Nanobody substitutions against a putative pterin-4-alpha-carbinolamine dehydratase

The target was a putative pterin-4-alpha-carbinolamine dehydratase from Pseudomonadota, possibly a single domain of it.

Target sequence: MIVDGLNIENEIPLWVLEGKTIQREFVFKNFKQAFEFMTLCAGYAEEIDHHPDWSNSWNKVSVSLSTHSAGALTKLDIQLAKAMDAFASQVSPN

Starting nanobody (VHH): QVQLQESGGGLVQPGGSLRLSCAASGFTFSNAAMNWVRQAPGEGREWVSSIIPITGRTYYADSVKGRFTIARDNVKNTLYLLMDSLKSDDTAVYYCARFYARFLLEEDDFVSWGQGTQVTVSS

Modelled complex:
């Protein structure tokens, strides 16, 4: 699927497309890593003024992204997903 | 427009100290993960240190742990790297980077970079 010129399968292969949303569950070693991940993501979300629908339960963070004002996925959803994947990798290895 | 301007590099003897600064503008500094990344001659980029927003928790590469200190001043919108016990292996261009993560792909639009400041450790 192409969103604003971006191929989702290539850009964010670990995310699941479901209707007008993309979703991913992140699993960490402990709550500290999950919270650090969310903190990194929050800073970027504020910068681009695009925020996830997400929840945290101990070491898990469940994320759903969509652009409500557009009624569809946009480049902002893909950009946020890419940043989340990068931040998850940073906190996971250690 | 995001701007990051490093300063404070220079020539220093082994065992010496330097303080790098990065003046930031064009974004809400206090919300951003900030990083130092260095590039030695003929080498790829090497992540040095990170400081995350809110908690202010710091992270260091093993090669600099115990010798370097990252700090941020959210009032002055300035990132710092205090470098002690410098070695020749620390010679590099040091970059300030916003939203950098260690395992990024090469084409990451969400990362902002400064111009870099040269640090040279030579006797």
């Amino acid at each position: 699927m192409i969103v604003d010129g971006l191929n989702i399968e290539n850009e964010i292969p670990l995310w699941v497309l479901e209707g007008k949303t993309i979703q991913r569950e992140f699993v960490f070693k402990n709550f500290k890593q999950a919270f650090e991940f969310m903190t990194l993501c929050a800073g970027y979300a504020e910068e681009i003024d695009h925020h996830p629908d997400w929840s945290n339960s101990w070491n898990k963070v469940s994320v759903s992204l969509s652009t409500h004002s557009a009624g569809a996925l946009t480049k902002l959803d893909i950009q946020l997903a890419k940043a989340m994947d990068a931040f998850a990798s940073q906190v996971s290895p250690n | 427009q995001v701007q990051l301007q490093e300063s404070g590099g220079g020539l220093v003897q082994p065992g010496g100290s330097l303080r790098l600064s990065c003046a930031a503008s064009g974004f809400t500094f206090s919300n951003a993960a900030m990083n130092w990344v260095r590039q030695a001659p003929g080498e790829g980029r090497e992540w040095v240190s990170s400081i995350i927003p809110i908690t202010g928790r710091t992270y260091y590469a093993d090669s600099v742990k115990g010798r370097f200190t990252i700090a941020r001043d959210n009032v002055k919108n300035t990132l710092y790297l205090l470098m002690d016990s410098l070695k020749s292996d620390d010679t590099a261009v040091y970059y300030c980077a916003r939203f950098y993560a260690r395992f990024l792909l090469e084409e990451d639009d969400f990362v902002s970079w400064g111009q870099g400041t040269q640090v040279t450790v030579s006797s």

The site was almost entirely helical, formed by target residues from Lys32 to Glu47 and from Gln79 to Val91, with Pro93 in a loop. Numbering ran sequentially along each chain, without an antibody scheme. All structures and all effects on binding were computed, not measured. Each step was made on, and compared with, the best design so far, called the working design.

Step 1 was A101V in CDR3, where the alanine rested against target Ala86. The variant ranked worse and could not be placed reliably. A branched side chain may have been awkward so near the helix.

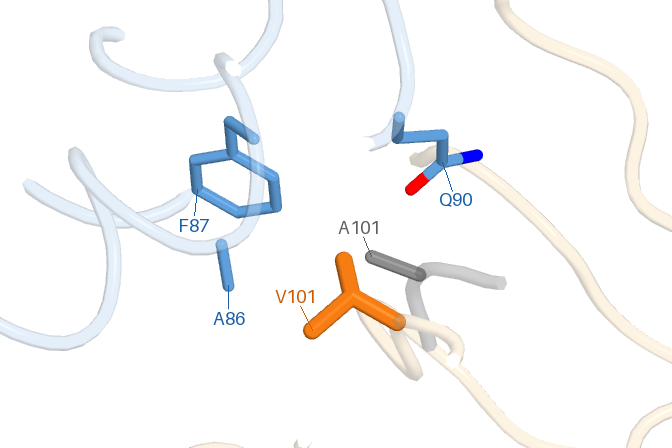
A101V near target Ala86, Phe87 and Gln90, with the old side chain gray, the new one orange and target residues blue. Only one of the repeated predictions is pictured each time, with dashes for its possible hydrogen bonds; some don't hold up in repeat predictions, and the text doesn't count them.

Step 2, F103Y, added a hydroxyl to a CDR3 ring lying against target Ser89 and Pro93. This was predicted to be harmful. No dependable binding mode emerged, perhaps because the longer side chain fitted poorly.

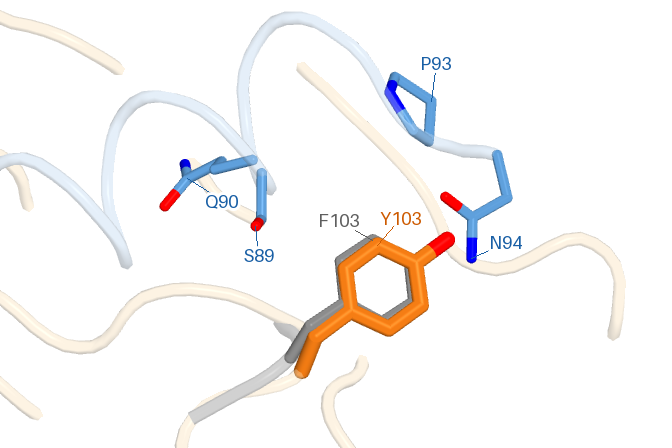
F103Y with target Ser89, Gln90, Pro93 and Asn94.

Step 3 made R98K/F99R in CDR3. Binder Arg98 formed a salt bridge with target Glu47, and binder Phe99 touched target Gly43, Tyr44, Glu47 and Phe87. The pair ranked far worse, and its position on the target was uncertain. Lysine's shorter reach or a charge in an aromatic patch could each have been responsible.

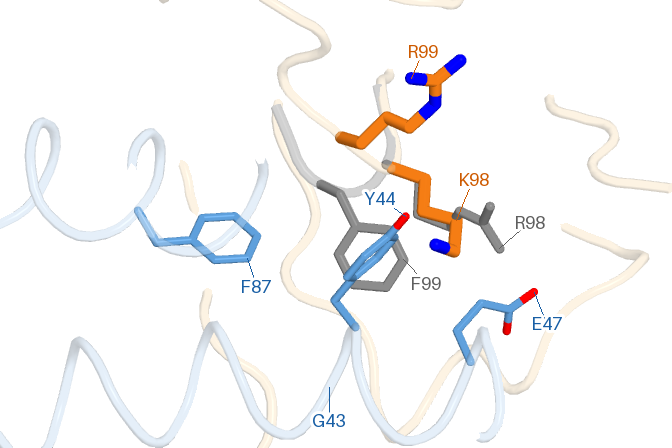
R98K/F99R laid onto the earlier pose, with target Gly43, Tyr44, Glu47 and Phe87.

Step 4, P53L, replaced a CDR2 proline that only grazed target Thr39. The modelled interface improved greatly, and this became the working design. The leucine made no lasting target contact, but the nanobody shifted. Binder Asn31 now met target Thr39, and binder Ala33 met target Leu40 and Gln90. Binder Ile52 left target Leu40, while target Glu36 lost its packing with binder Arg57 and its hydrogen bond to binder Tyr59. The benefit was probably indirect, with removal of the rigid proline letting the loop settle differently.

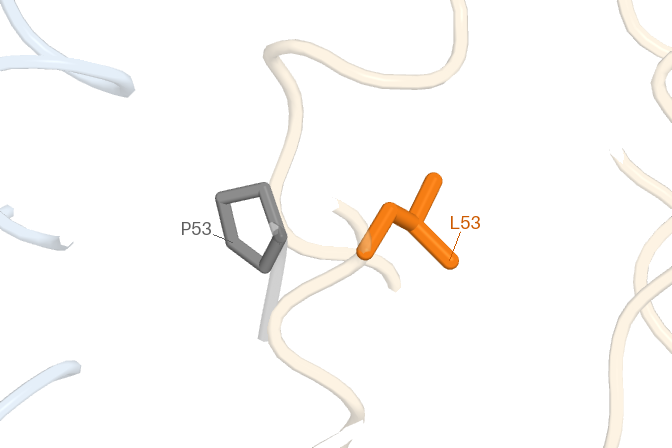
P53L, with the old binder laid onto the new pose and no target residue near enough to draw.

Step 5 combined A33Y/R102P. The CDR1 alanine sat against target Leu40 and Gln90, and the CDR3 arginine brushed target Pro93. The result ranked far worse and gave no convincing complex. Tyrosine might have crowded the interface, or proline might have distorted CDR3.

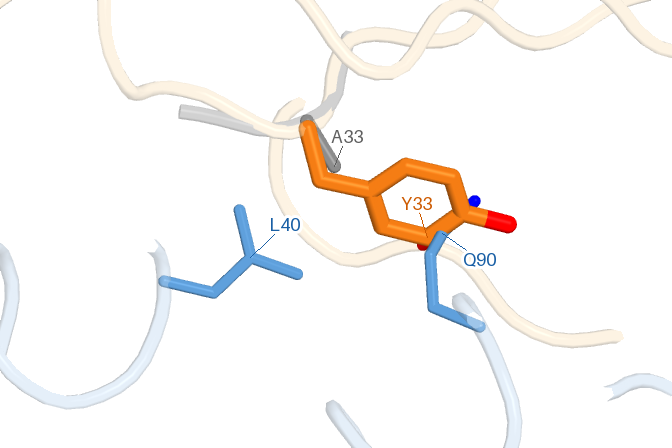
A33Y laid onto the earlier pose, with target Leu40 and Gln90.

Step 6 was N31L/D108Q. Binder Asn31 in CDR1 touched target Thr39, and binder Asp108 in CDR3 formed a salt bridge with target Lys82. Together the substitutions were predicted to be very harmful, and the new contacts could not be established. Neutral glutamine could not have kept the charge pair, although the leucine may also have contributed.

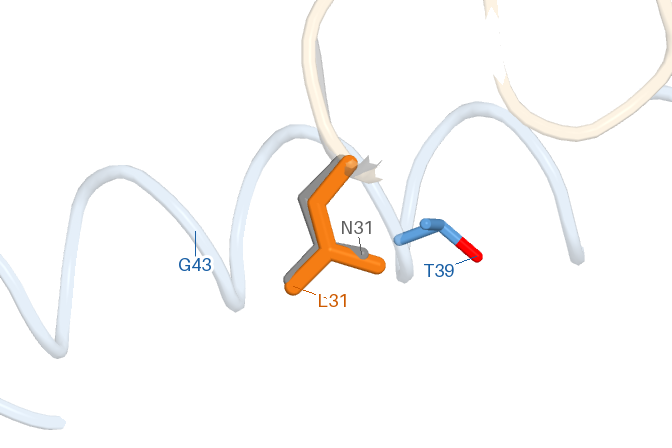
N31L with target Thr39 and Gly43.

Step 7, A33V, enlarged the binder alanine facing target Leu40 and Gln90. It ranked far worse, with no reliable placement. Valine branches right beside the backbone, where there may have been little room.

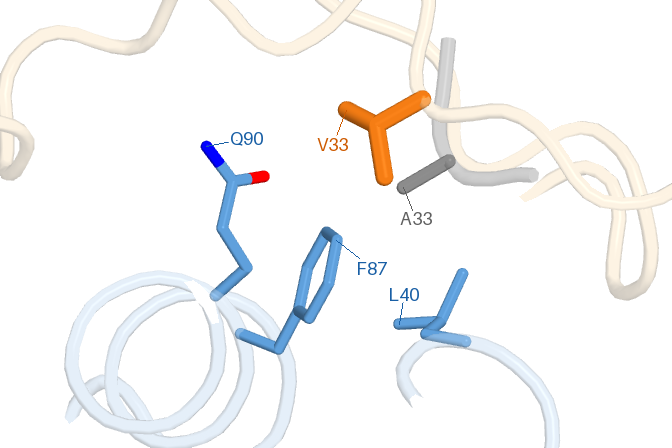
A33V with target Leu40, Phe87 and Gln90.

Step 8 paired I54V/R98N. Binder Ile54 in CDR2 leaned on target Thr39, and binder Arg98 paired with target Glu47. The modelled interface deteriorated sharply and no longer had a well-defined arrangement. Loss of the salt bridge was a plausible cause, but was not separated from the trimming of the isoleucine.

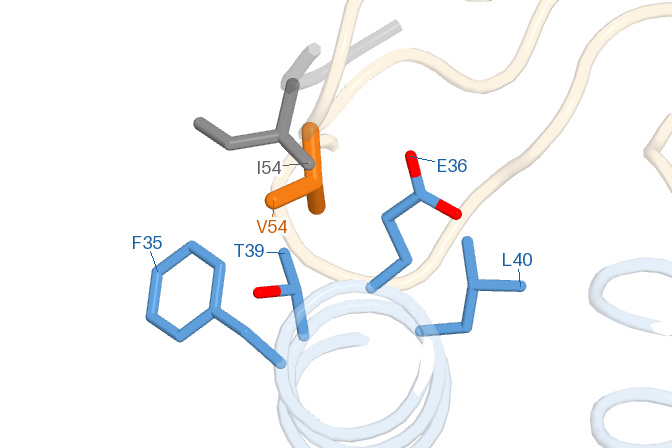
I54V laid onto the earlier pose, with target Phe35, Glu36, Thr39 and Leu40.

Step 9 introduced I52L in CDR2, where the isoleucine lay against target Glu36 and Val91. The variant ranked far worse. Leucine kept target Val91 but touched Gln90 in place of Glu36. Since the two side chains are equal in size and similarly hydrophobic, shape probably mattered.

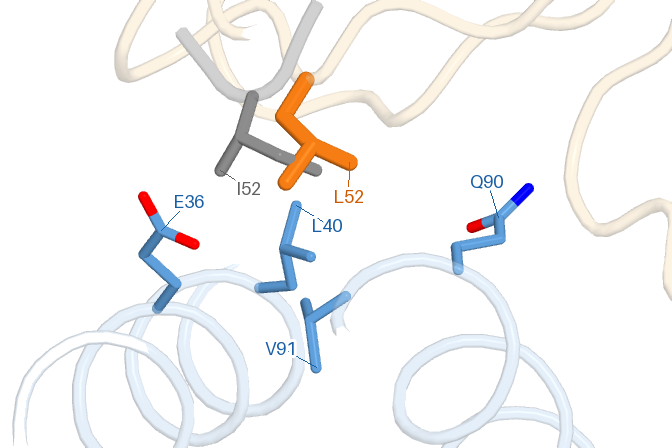
I52L with target Glu36, Leu40, Gln90 and Val91.

Step 10 was F99D. In the working design, this binder ring contacted target Leu40 and Phe87. The substitution was predicted to be very harmful and left the complex unresolved. Aspartate probably gave up hydrophobic packing while bringing a negative charge near target Glu47.

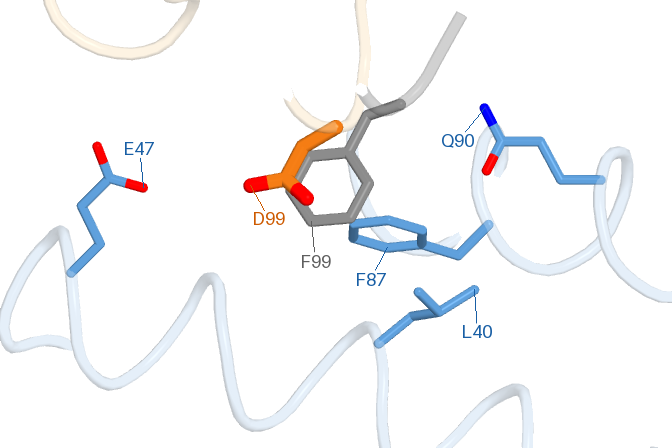
F99D with target Leu40, Glu47, Phe87 and Gln90.

Step 11, Y59L, changed a CDR2 tyrosine that hydrogen-bonded to the backbone of target Val91 and rested on Pro93. The modelled interface deteriorated. Leucine kept the proline contact but had no hydroxyl for the hydrogen bond, a likely part of the cost. Elsewhere, binder Ala33 gained a backbone hydrogen bond to target Gln90, and binder Asn35 and Ile52 gained packing. Binder Asn31, Ser50 and Thr55 lost contacts with target Thr39, Gln90 and Lys32, respectively.

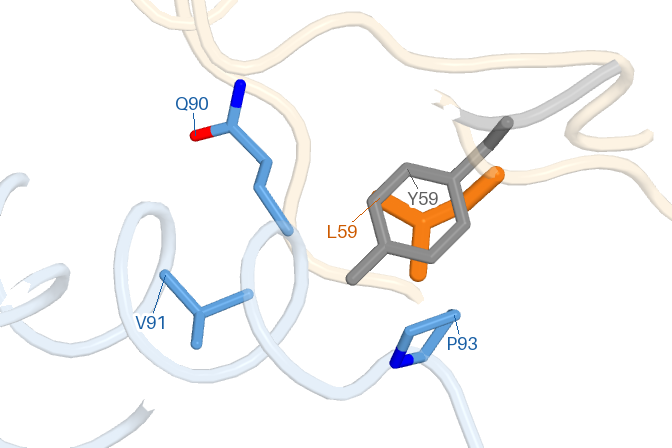
Y59L with target Gln90, Val91 and Pro93.

Step 12 made A33Y alone, at the binder alanine beside target Leu40 and Gln90. It ranked far worse and yielded no trustworthy orientation. Tyrosine was thus damaging even without R102P, perhaps because its large, rigid ring could not fit.

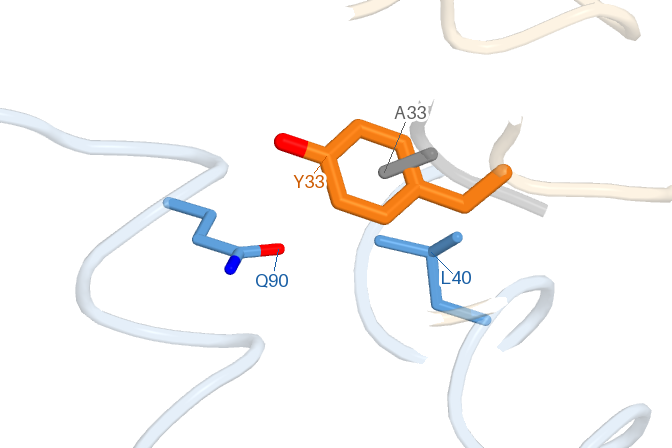
A33Y with target Leu40 and Gln90.

Step 13 was A33L/F103N. Binder Ala33 still touched target Leu40 and Gln90, while binder Phe103 by now only skimmed target Ser89. The pair ranked better and joined P53L in the working design. Leucine kept both of alanine's partners, and the asparagine had no persistent contact. Binder Asp109 gained a hydrogen bond to target Gln79, and binder Phe110 gained packing against target Lys82. Binder Asn35 lost a hydrogen bond to target Gln90, and binder Arg57 left target Gln33. Leucine, branching farther out than valine and more flexible than tyrosine, may have filled the space better, or asparagine may have suited an exposed position. Neither substitution was tested alone.

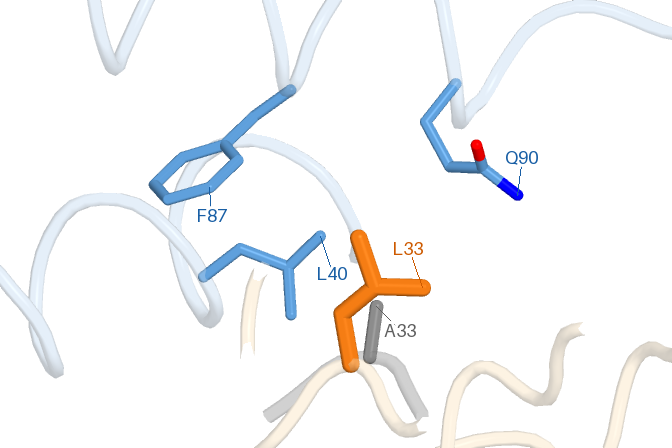
A33L with target Leu40, Phe87 and Gln90.

Step 14, R98F, replaced the binder arginine paired with target Glu47. It was predicted to be very harmful, and the nanobody could not be positioned with confidence. This single change suggested that arginine's charge and reach mattered, in keeping with the earlier lysine and asparagine variants.

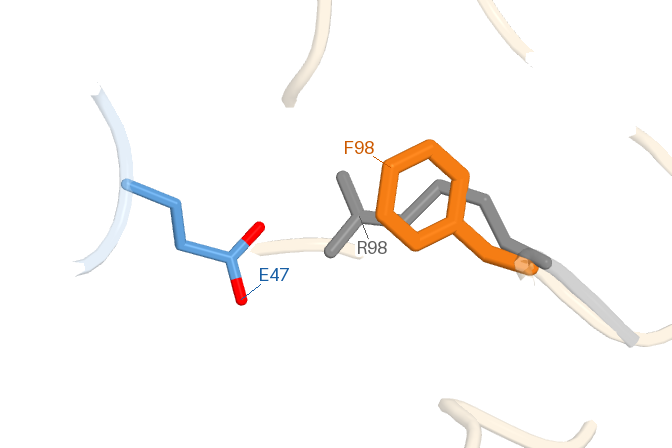
R98F laid onto the earlier pose, with target Glu47.

Step 15 made R57F in CDR2, where the arginine formed a salt bridge with target Glu36 and a hydrogen bond to the backbone of target Val91. The modelled interface deteriorated greatly. The ring lay against target Lys32 and Glu36. Binder Asn31 moved from target Thr39 to Gly43, binder Leu33 and Ile52 gained hydrophobic contacts, and binder Ile54 and Thr55 parted from target Thr39 and Lys32. The new packing apparently could not replace a polar link between the two stretches of the site.

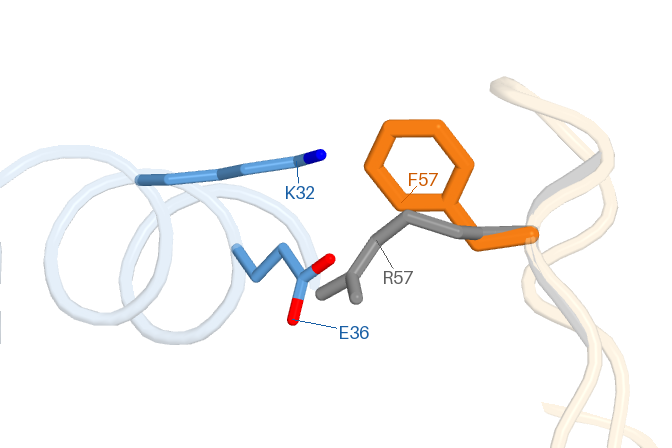
R57F with target Lys32 and Glu36, the old binder laid onto the new pose.

Step 16, I54S, put a small polar residue where the binder isoleucine touched target Thr39. It ranked about the same and was not carried forward. Serine made only glancing contact with target Glu36 and Thr39, and binder Asp109 lost its hydrogen bond to target Gln79. Neither that bond nor the isoleucine's packing appeared essential.

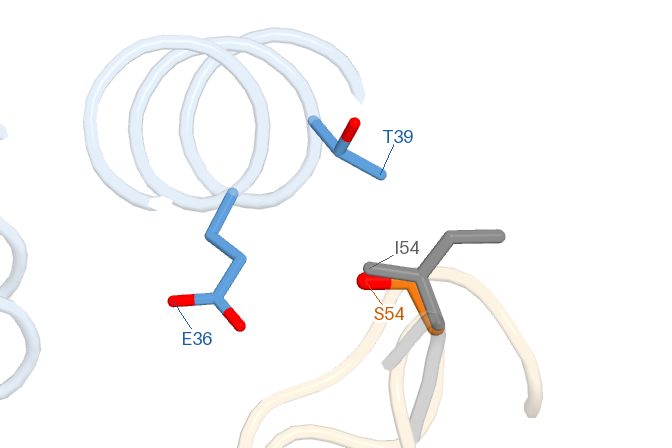
I54S with target Glu36 and Thr39.

The best design overall came from step 13 and carried A33L/P53L/F103N. It ranked far better than the start, and its interface was predicted with confidence.

Final sequence: QVQLQESGGGLVQPGGSLRLSCAASGFTFSNALMNWVRQAPGEGREWVSSIILITGRTYYADSVKGRFTIARDNVKNTLYLLMDSLKSDDTAVYYCARFYARNLLEEDDFVSWGQGTQVTVSS

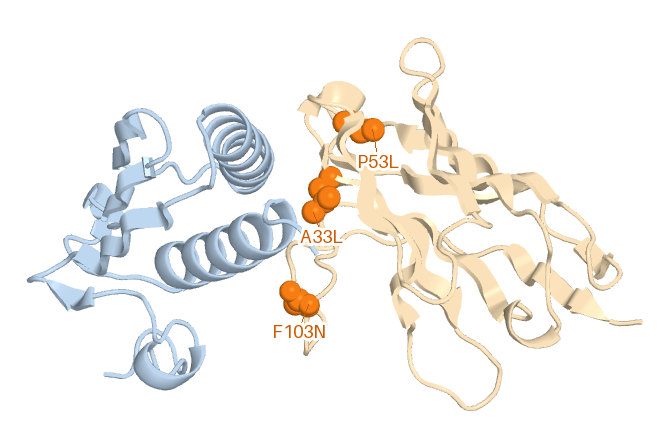
The final complex, with the target pale blue, the binder pale orange and the A33L/P53L/F103N side chains as orange spheres.

The predictions favored a binder with close-fitting hydrophobic contacts flanked by charge pairs. Binder Phe99 covered target Tyr44 and Phe87, binder Leu33 met target Leu40 and Gln90, and binder Phe110, which was never varied, lay across target Tyr44, Lys82, Ala83 and Ala86. Arginines at binder positions 57 and 98 suited target Glu36 and Glu47. Binder Asp108 complemented target Lys82, though its role was not isolated. The models also preferred isoleucine at binder position 52, a hydrogen-bonding tyrosine at 59 and a small alanine at 101. Leucine in place of proline at 53 gave the largest predicted gain, apparently by reseating the binder. Position 54 tolerated serine, and 103 accepted asparagine alongside Leu33. The predictions argued against valine or tyrosine at 33, tyrosine at 103, a charge at 99, and trading either salt-bridging arginine for an aromatic ring.